# Nanobody design against a Segatella HEPN domain-containing protein

Target sequence: MKNGYVETAANRLYYAAYYAVSALLISYKYEASTHNGVIQMFGKVFLRNNIIDKKYGKTFNQLFSLRLTGDYEDRHILDMETEVLPLVEPAKELIDLVSEMAKKQLKELTL

Starting nanobody, numbered sequentially along the chain: QVQLQESGGGLVQAGGSLRLSCAASGYTFSRLNLGWYRQAPGKEREFVAAILGVGHTNYADSVKGRFTISRDNAKNTVYLQMNSLKPEDTAVYYCAAIRVAYPEIIYWGQGTQVTVSS

Here is the predicted structure of the unmutated complex.
């Protein structure tokens, strides 16, 4: 019912961020084929050296946690107002930054 | 090979200002992500500020609102404007560069001393 829509929204928000981060990694010729692999490679390549603010790693991990909750057949019920909506703007910021970086990197590769 | 040359360090009284400069050569400047780190005596080097090739800036919490990083692509130079300086800002400041295409390799300058007296 209402809870199904919240889980769908959380999954869509996570996957939007996941695909954007994956595109950045691919543009730099890094490969990671699992969700954990993408998260860890993002941290290793971009967060540890402060290329990207560590707050975006926190955002990405929070979105991943929502995806785990939404993907499991358990009884945890996500609350849209307290668990999903607060991540919408941080997720947009992450996606915009990472997408812009990927676009610039792809221009460098086509030189 | 990226080469970095810092300048602008010195002694300044608390509340004062300094502007650090770092000239980069040996690589296309617009394809560098640039930043500043600092190391105080007896402490580990810490991140201060970064400016990406795409223009996005990132600051350590301890300097937000007081320090401004900028870049001048025509002069191949990155700047750190440091305002409202405090004694705890005393450190050797290092320019850092990362090539956008090879983010695992960090190039470092020699460092410039900043000393803030109370």
């Amino acid at each position: 019912m209402k809870n199904g829509y919240v889980e769908t929204a959380a999954n869509r928000l996570y996957y939007a961020a996941y695909y954007a981060v994956s595109a950045l990694l691919i543009s730099y010729k890094y490969e990671a084929s699992t969700h954990n692999g993408v998260i860890q490679m993002f941290g290793k390549v971009f967060l540890r050296n402060n290329i990207i603010d560590k707050k975006y790693g926190k955002t990405f991990n929070q979105l991943f946690s929502l995806r785990l909750t939404g993907d499991y057949e358990d009884r945890h019920i996500l609350d849209m107002e307290t668990e999903v909506l607060p991540l919408v703007e941080p997720a947009k910021e992450l996606i915009d930054l990472v997408s812009e970086m990927a676009k610039k990197q792809l221009k460098e590769l086509t030189l | 090979q990226v080469q970095l040359q810092e300048s602008g360090g010195g002694l300044v009284q608390a509340g004062g200002s300094l502007r650090l400069s770092c000239a980069a050569s040996g690589y296309t400047f617009s394809r560098l992500n640039l930043g500043w780190y600092r190391q105080a005596p007896g402490k580990e080097r810490e991140f201060v500020a970064a400016i990406l090739g795409v223009g996005h800036t990132n600051y350590a919490d301890s300097v937000k609102g007081r320090f401004t990083i900028s870049r001048d692509n025509a002069k191949n130079t990155v700047y750190l404007q440091m305002n409202s300086l405090k004694p705890e800002d005393t450190a050797v400041y290092y320019c850092a560069a990362i090539r956008v295409a090879y983010p695992e390799i960090i190039y470092w300058g020699q460092g410039t001393q900043v000393t803030v007296s109370s």

All structures and changes in binding described here were computed, and none was checked by measurement.

## The loops facing target Tyr28, Tyr30 and Lys104

The Ser30Phe + Val100Arg mutant was predicted to bind less tightly than the parent, at this point the starting nanobody. The backbone of Ser30 in CDR1 had hydrogen-bonded to target Lys104, while Val100 in CDR3 had packed against target Tyr28 and bonded to it through the backbone. The mutant could not be placed reliably on the target, and either larger side chain could have been responsible.

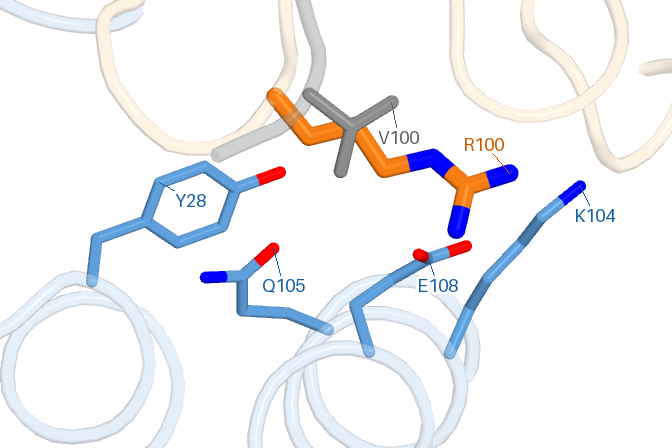
Val100Arg laid onto the parent's pose near target Tyr28, Lys104, Gln105 and Glu108, with the old side chain gray, the new one orange and target residues blue. In every panel, a dashed line is a polar contact in that particular model; the text counts only contacts that most of the models share.

Asn58Phe + Val100Ala was examined next, and it diminished predicted binding. Asn58 in CDR2 had rested against target Asp53, and no dependable pose emerged for the mutant. An aromatic ring may be a poor neighbor for that carboxylate, and alanine offers target Tyr28 less surface than valine, but the two effects were not separated.

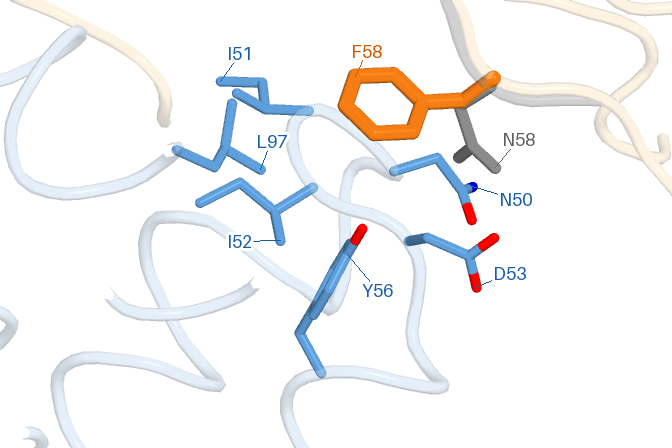
Asn58Phe laid onto the parent's pose near target Asn50, Ile51 and Asp53.

Following Val54Asp, the nanobody was expected to bind more weakly. This CDR2 valine had packed against target Glu100, Met101 and Lys104. The mutant's pose was uncertain, but a carboxylate here would plausibly be partly buried and repelled by Glu100, despite the nearby lysine.

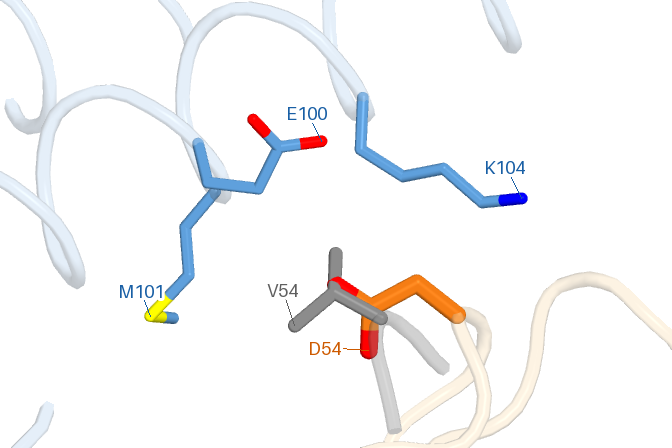
Val54Asp with target Glu100, Met101 and Lys104.

The Ala101Thr mutant was predicted to bind about as well as the parent. Ala101 in CDR3 had only grazed target Tyr28 and Gln105, whereas the threonine made a backbone hydrogen bond to target Tyr30. Binder Tyr102 also came to rest on Tyr30, but binder Pro103 lost its packing on target Val45. Gains and losses may have canceled, and the mutation was not kept.

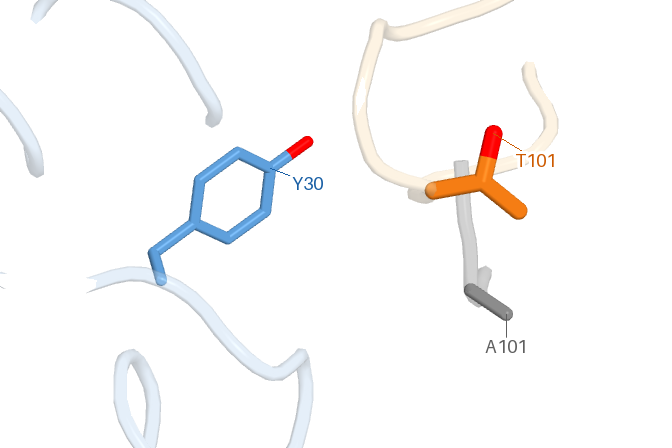
Ala101Thr near target Tyr30, with the parent laid onto the new pose.

Gly53Trp + Val54Asp diminished computed binding. The backbone of Gly53 in CDR2 had hydrogen-bonded to target Lys104, next to the packing made by Val54, and the mutant had no reliable pose. Because Val54Asp was already unfavorable alone, this said little about the tryptophan.

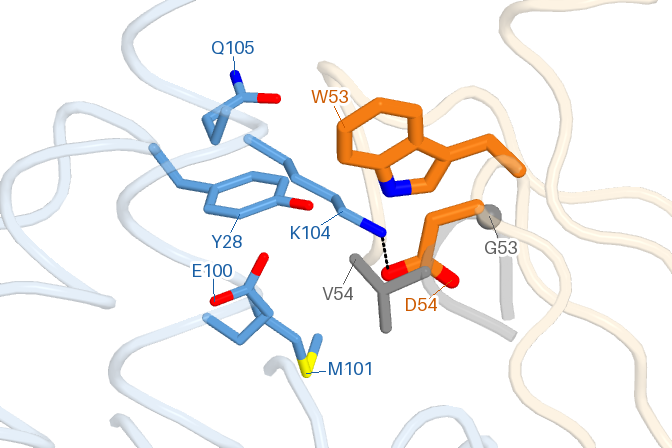
Gly53Trp + Val54Asp with target Tyr28, Glu100, Met101, Lys104 and Gln105.

After Gly53Leu + Ile98Met, modelled binding was weaker. Ile98 in CDR3 had packed against target Asn49 and Ile51, and again the mutant's placement was uncertain. Leucine might have restricted the CDR2 backbone, or flexible methionine might have fitted less well than the branched isoleucine.

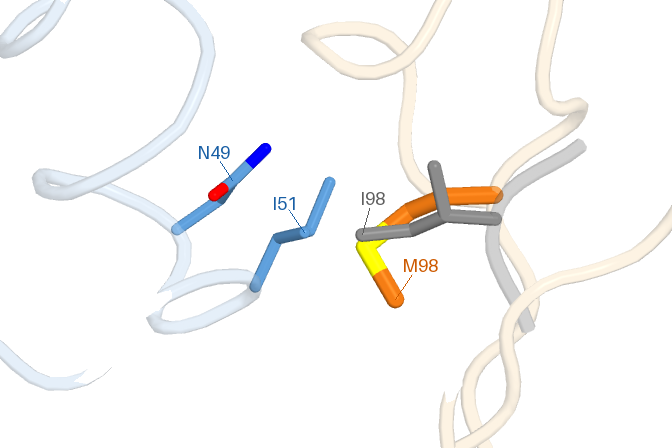
Ile98Met with target Asn49 and Ile51.

The Val100Ile + Ile106His mutant was predicted to bind more tightly than the parent. Ile100 kept the packing on target Tyr28 and also reached target Phe46 and Ile51, while its backbone hydrogen bond moved from Tyr28 to Tyr30. Position 106, at the end of CDR3, only brushed target Asn49 before and after. The contacts suggested that the extra carbon at 100 filled a hydrophobic patch better, although neither mutation was tested alone. Both were carried into the new parent.

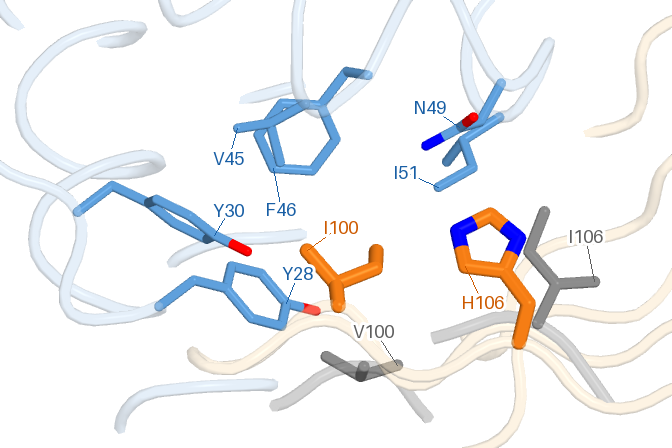
Val100Ile + Ile106His with target Tyr28, Tyr30, Phe46, Asn49 and Ile51, the parent laid onto the new pose.

## CDR1, CDR2 and the target loop from Asn49 to Asp53

Asn58Asp was examined on this background, and it greatly diminished predicted binding. In the parent, Asn58 hydrogen-bonded to the backbone of target Asn50 and packed against target Asp53. The mutant gave no trustworthy pose. Aspartate has nearly the same shape as asparagine, so the likely causes were chemical: it lacks the amide's hydrogen-bond donor and puts a negative charge beside Asp53.

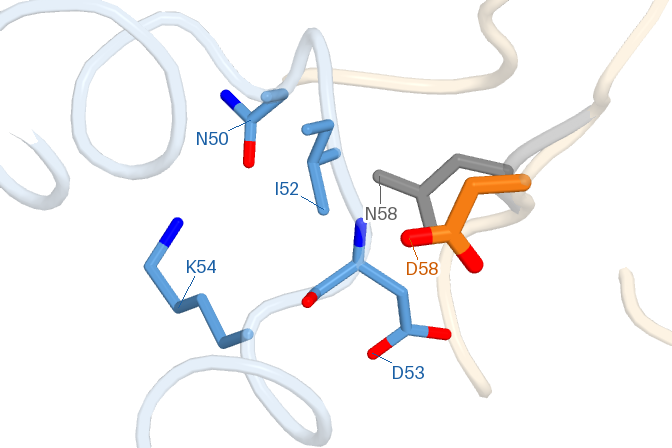
Asn58Asp laid onto the parent's pose near target Asn50, Ile52, Asp53 and Lys54.

Following Arg31Glu + Leu52Ile, the nanobody was expected to bind about as strongly as before. Arg31 in CDR1 had engaged target Glu108 through packing, a salt bridge and a hydrogen bond to its backbone, whereas the glutamate made no lasting contact. In CDR2, Leu52 had packed on target Ile51 and Met101, and the isoleucine instead met Tyr28, Phe46 and Ile51. Either the salt bridge was worth little or the new packing made up for it. The parent was retained.

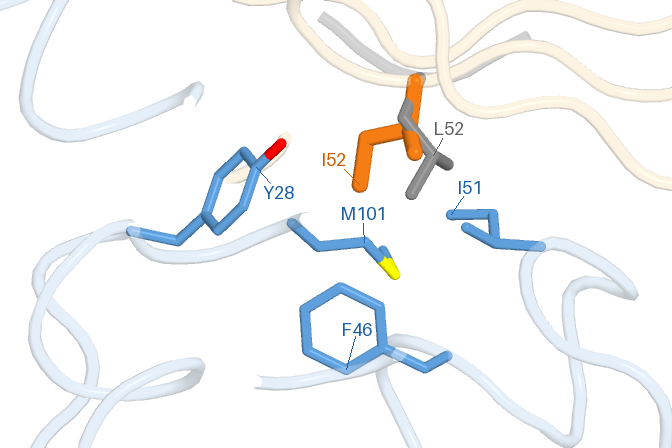
Leu52Ile with target Tyr28, Phe46, Ile51 and Met101, the parent laid onto the new pose.

The Asn33Ser mutant was predicted to bind far more tightly than the parent. Asn33 in CDR1 had made no persistent contact with the target, while the serine packed against target Ile51. A smaller side chain may have let that hydrophobic residue settle closer without burying an amide, though this modest contact hardly explained so large a gain. The mutant became the parent.

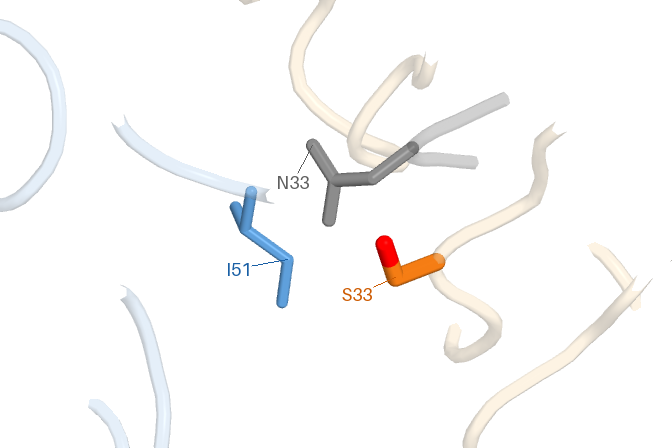
Asn33Ser with target Ile51.

Leu52Val + Asn58Leu sharply diminished computed binding. Leu52 had packed on target Ile51, and Asn58 had held target Asn50 and Asp53. The mutant bound in a different pose, with Val52 on target Ala23 and Ile26 and Leu58 on target Ser99 and Ala102. Shortening one side chain and removing the other's amide probably loosened the hold on the target loop, so the new contacts are best read as signs of displacement.

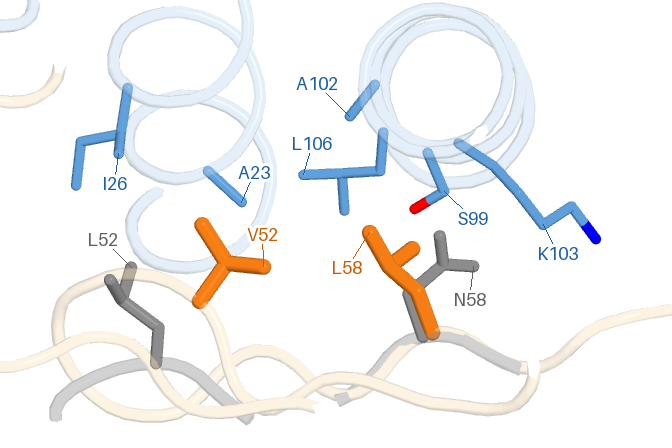
Leu52Val + Asn58Leu with target Ala23, Ile26, Ser99 and Ala102, the parent laid onto the new pose.

## CDR3 and the CDR2 tip between the target's loops and helices

After Ile98Leu + Pro103Lys, modelled binding was much weaker. Ile98 had packed on target Asn49. Pro103 in CDR3 had lain against target Tyr30, Lys44 and Val45, with a backbone hydrogen bond to Asn49. Neither replacement kept a steady contact, and the pose shifted.

Binder Arg31, Leu52 and Val54 gained packing on target Glu108, Met101 and Glu100, respectively. However, binder Ser33 and His56 lost their packing and hydrogen bond to target Ile51, and framework Tyr37 lost its hydrogen bond to target Asn50. Contacts on the helix apparently could not replace those on the loop.

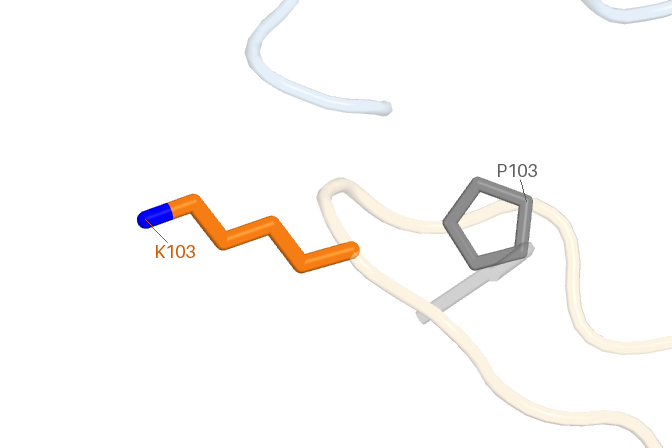
Pro103Lys with the parent laid onto the new pose and no target residue close enough to be drawn.

The Val54Thr + Ile98Val mutant was predicted to bind more tightly than the parent. Val54 had packed on target Lys104, and the threonine touched Gln105 as well. Val98 preserved the packing on target Asn49, and binder Asn58 gained contact with target Ile51. Threonine keeps valine's branched shape and adds an uncharged hydroxyl, which may suit these polar neighbors without the penalty seen for aspartate. Credit could not be divided between the mutations, and both were carried forward.

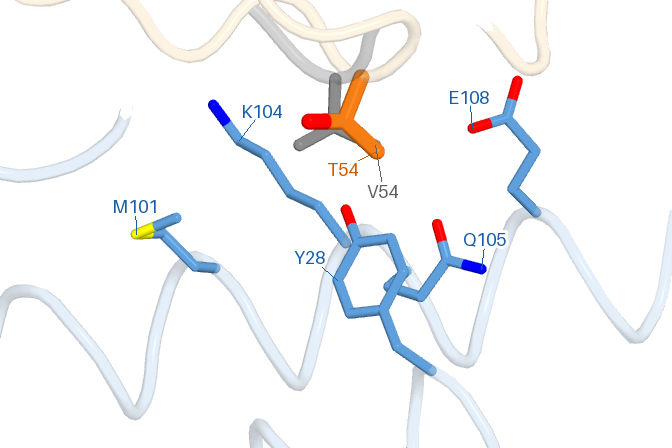
Val54Thr with target Tyr28, Met101, Lys104, Gln105 and Glu108.

Gly53Asp + Tyr102Lys was examined next, and predicted binding was greatly diminished. Gly53 had no stable target contact in this parent, and the aspartate added a hydrogen bond to target Tyr28. Position 102 in CDR3 only skimmed target Tyr30 as either residue. These contacts did not explain the loss, which might reflect the cost of burying a charge or a change in loop conformation.

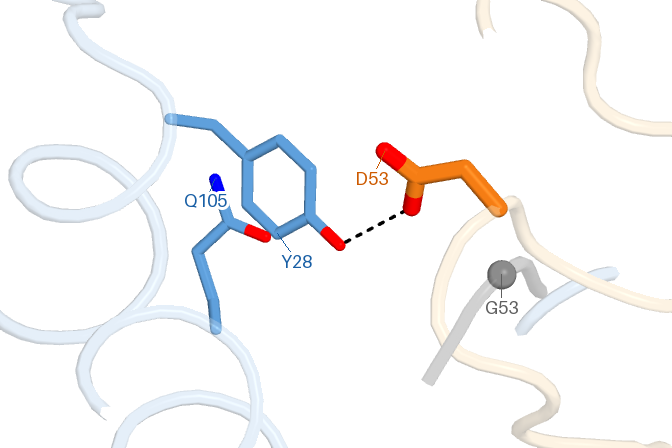
Gly53Asp with target Tyr28 and Gln105.

Following Pro103Arg, the nanobody was expected to bind more weakly. The proline's packing on target Lys44 and Val45 and its backbone hydrogen bond to Asn49 disappeared, leaving the arginine just brushing target Tyr30. Binder Ile100 gained packing on target Val45 and Ile51, evidently too little to compensate. As with lysine at 103, a long, positive side chain near target Lys44 seemed a poor substitute for a compact ring that stiffens the loop.

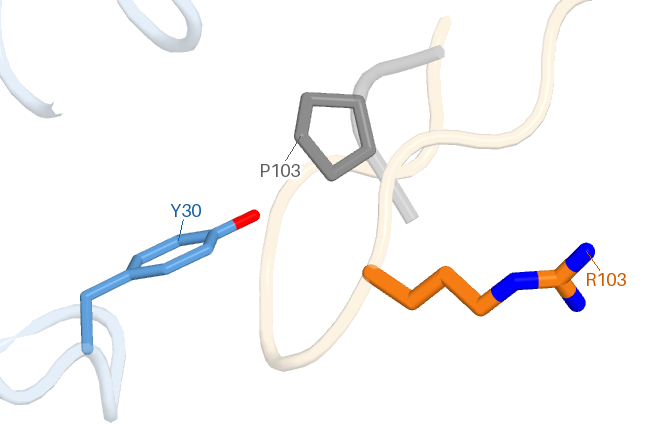
Pro103Arg near target Tyr30, with the parent laid onto the new pose.

## CDR2 and CDR3 around target Tyr28 and Asp53

The Gly53Gln + Tyr59Arg mutant was predicted to bind far less tightly than the parent. Unlike the glycine, Gln53 packed on target Tyr28 and hydrogen-bonded to Tyr28 and Gln105. Tyr59 in CDR2 had lightly touched target Asp53, but the arginine made no lasting contact, and binder Asn58 lost its packing on target Ile51. Either mutation could have unsettled CDR2, and the added hydrogen bonds did not make up the difference.

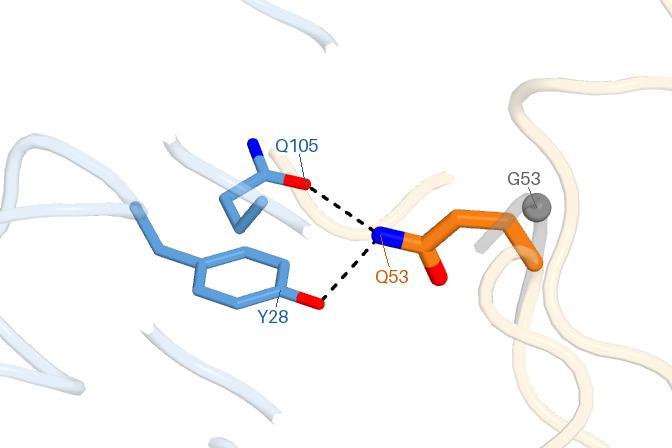
Gly53Gln with target Tyr28 and Gln105.

Asn58Gly + Tyr59Phe greatly diminished computed binding. Asn58 had bonded to the backbone of target Asn50 and packed on Ile51 and Asp53, while Tyr59 was only at the fringe of Asp53. The mutant could not be positioned with confidence. Given the earlier result with Asn58Asp alone, removing the amide was a likelier cause than removing the tyrosine hydroxyl.

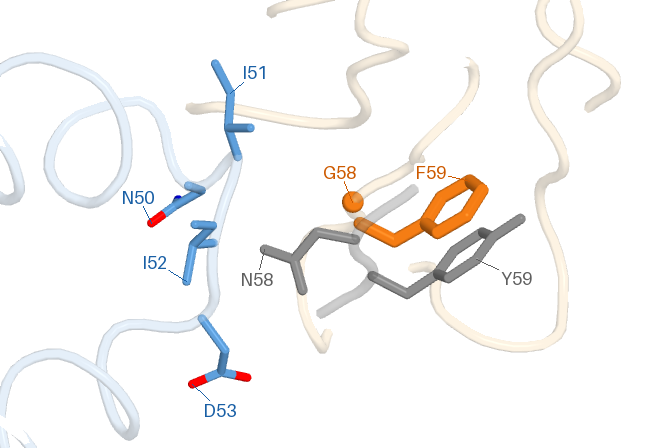
Asn58Gly + Tyr59Phe with target Asn50, Ile51, Ile52 and Asp53.

After Asn58Asp + Ile100Arg, modelled binding was much weaker. The pair put charges in place of Asn58 on the target loop and of Ile100, which had packed on target Tyr28 and made a backbone hydrogen bond to Tyr30. No reliable pose was found. Asn58Asp had been very costly by itself, so the arginine's share was unknown.

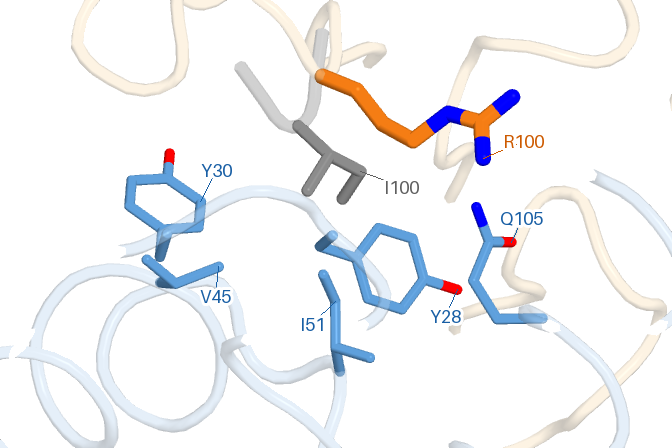
Ile100Arg laid onto the parent's pose near target Tyr28, Tyr30, Val45, Ile51 and Gln105.

The Ile100Asn + Tyr102Phe mutant was predicted to bind far less tightly than the parent. Asn100 kept both the packing on target Tyr28 and the backbone hydrogen bond to Tyr30, and position 102 remained at the edge of Tyr30. The unchanged contacts left the loss unexplained. A polar amide may be costly in a hydrophobic site, although an effect of Tyr102Phe was not excluded.

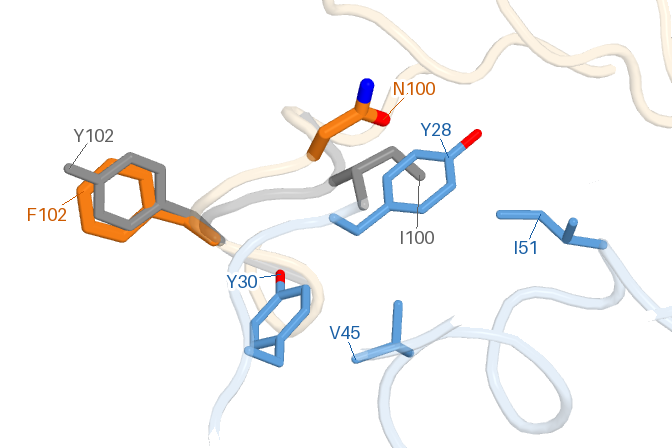
Ile100Asn + Tyr102Phe with target Tyr28, Tyr30, Val45 and Ile51.

## What the target wants from a binder

The best design carried Asn33Ser + Val54Thr + Ile98Val + Val100Ile + Ile106His. It had a confidently modelled interface and was predicted to bind far more tightly than the starting nanobody.

Final sequence: QVQLQESGGGLVQAGGSLRLSCAASGYTFSRLSLGWYRQAPGKEREFVAAILGTGHTNYADSVKGRFTISRDNAKNTVYLQMNSLKPEDTAVYYCAAVRIAYPEIHYWGQGTQVTVSS

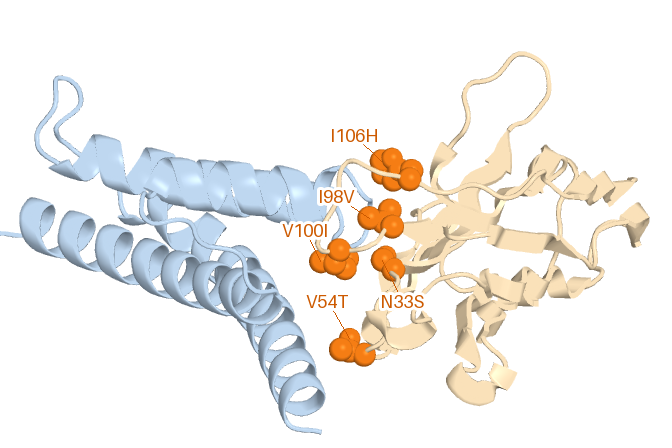
The final complex, with the target pale blue, the binder pale orange and the side chains that differ from the start as orange spheres.

The predictions favored a close hold on the target loop from Asn49 to Asp53. Binder Ser33, Leu52, His56 and Asn58 surrounded target Ile51, framework Tyr37 and Phe47 met target Asn50, and Val98 and His106 met target Asn49. Framework Lys64 formed a salt bridge with target Asp53, although binder Asp61 placed a like charge nearby. The clearest preferences, supported by single mutations, were for a small serine at 33 and a neutral amide at 58.

On either side of that loop, the predictions favored compact, uncharged side chains: hydrophobic Ile100 against target Tyr28, rigid Pro103 against target Lys44 and Val45, and Thr54 against target Lys104 and Gln105. Binder Glu104 added a salt bridge to target Lys44.

They argued against aspartate at binder positions 54 and 58 and long basic residues at 103. Polar or charged residues at 100 and any replacement of Gly53 also fared poorly, though only in double mutants. Extra contacts were not enough in themselves, and they brought no predicted gain when the hold on the Asn49 to Asp53 loop slipped.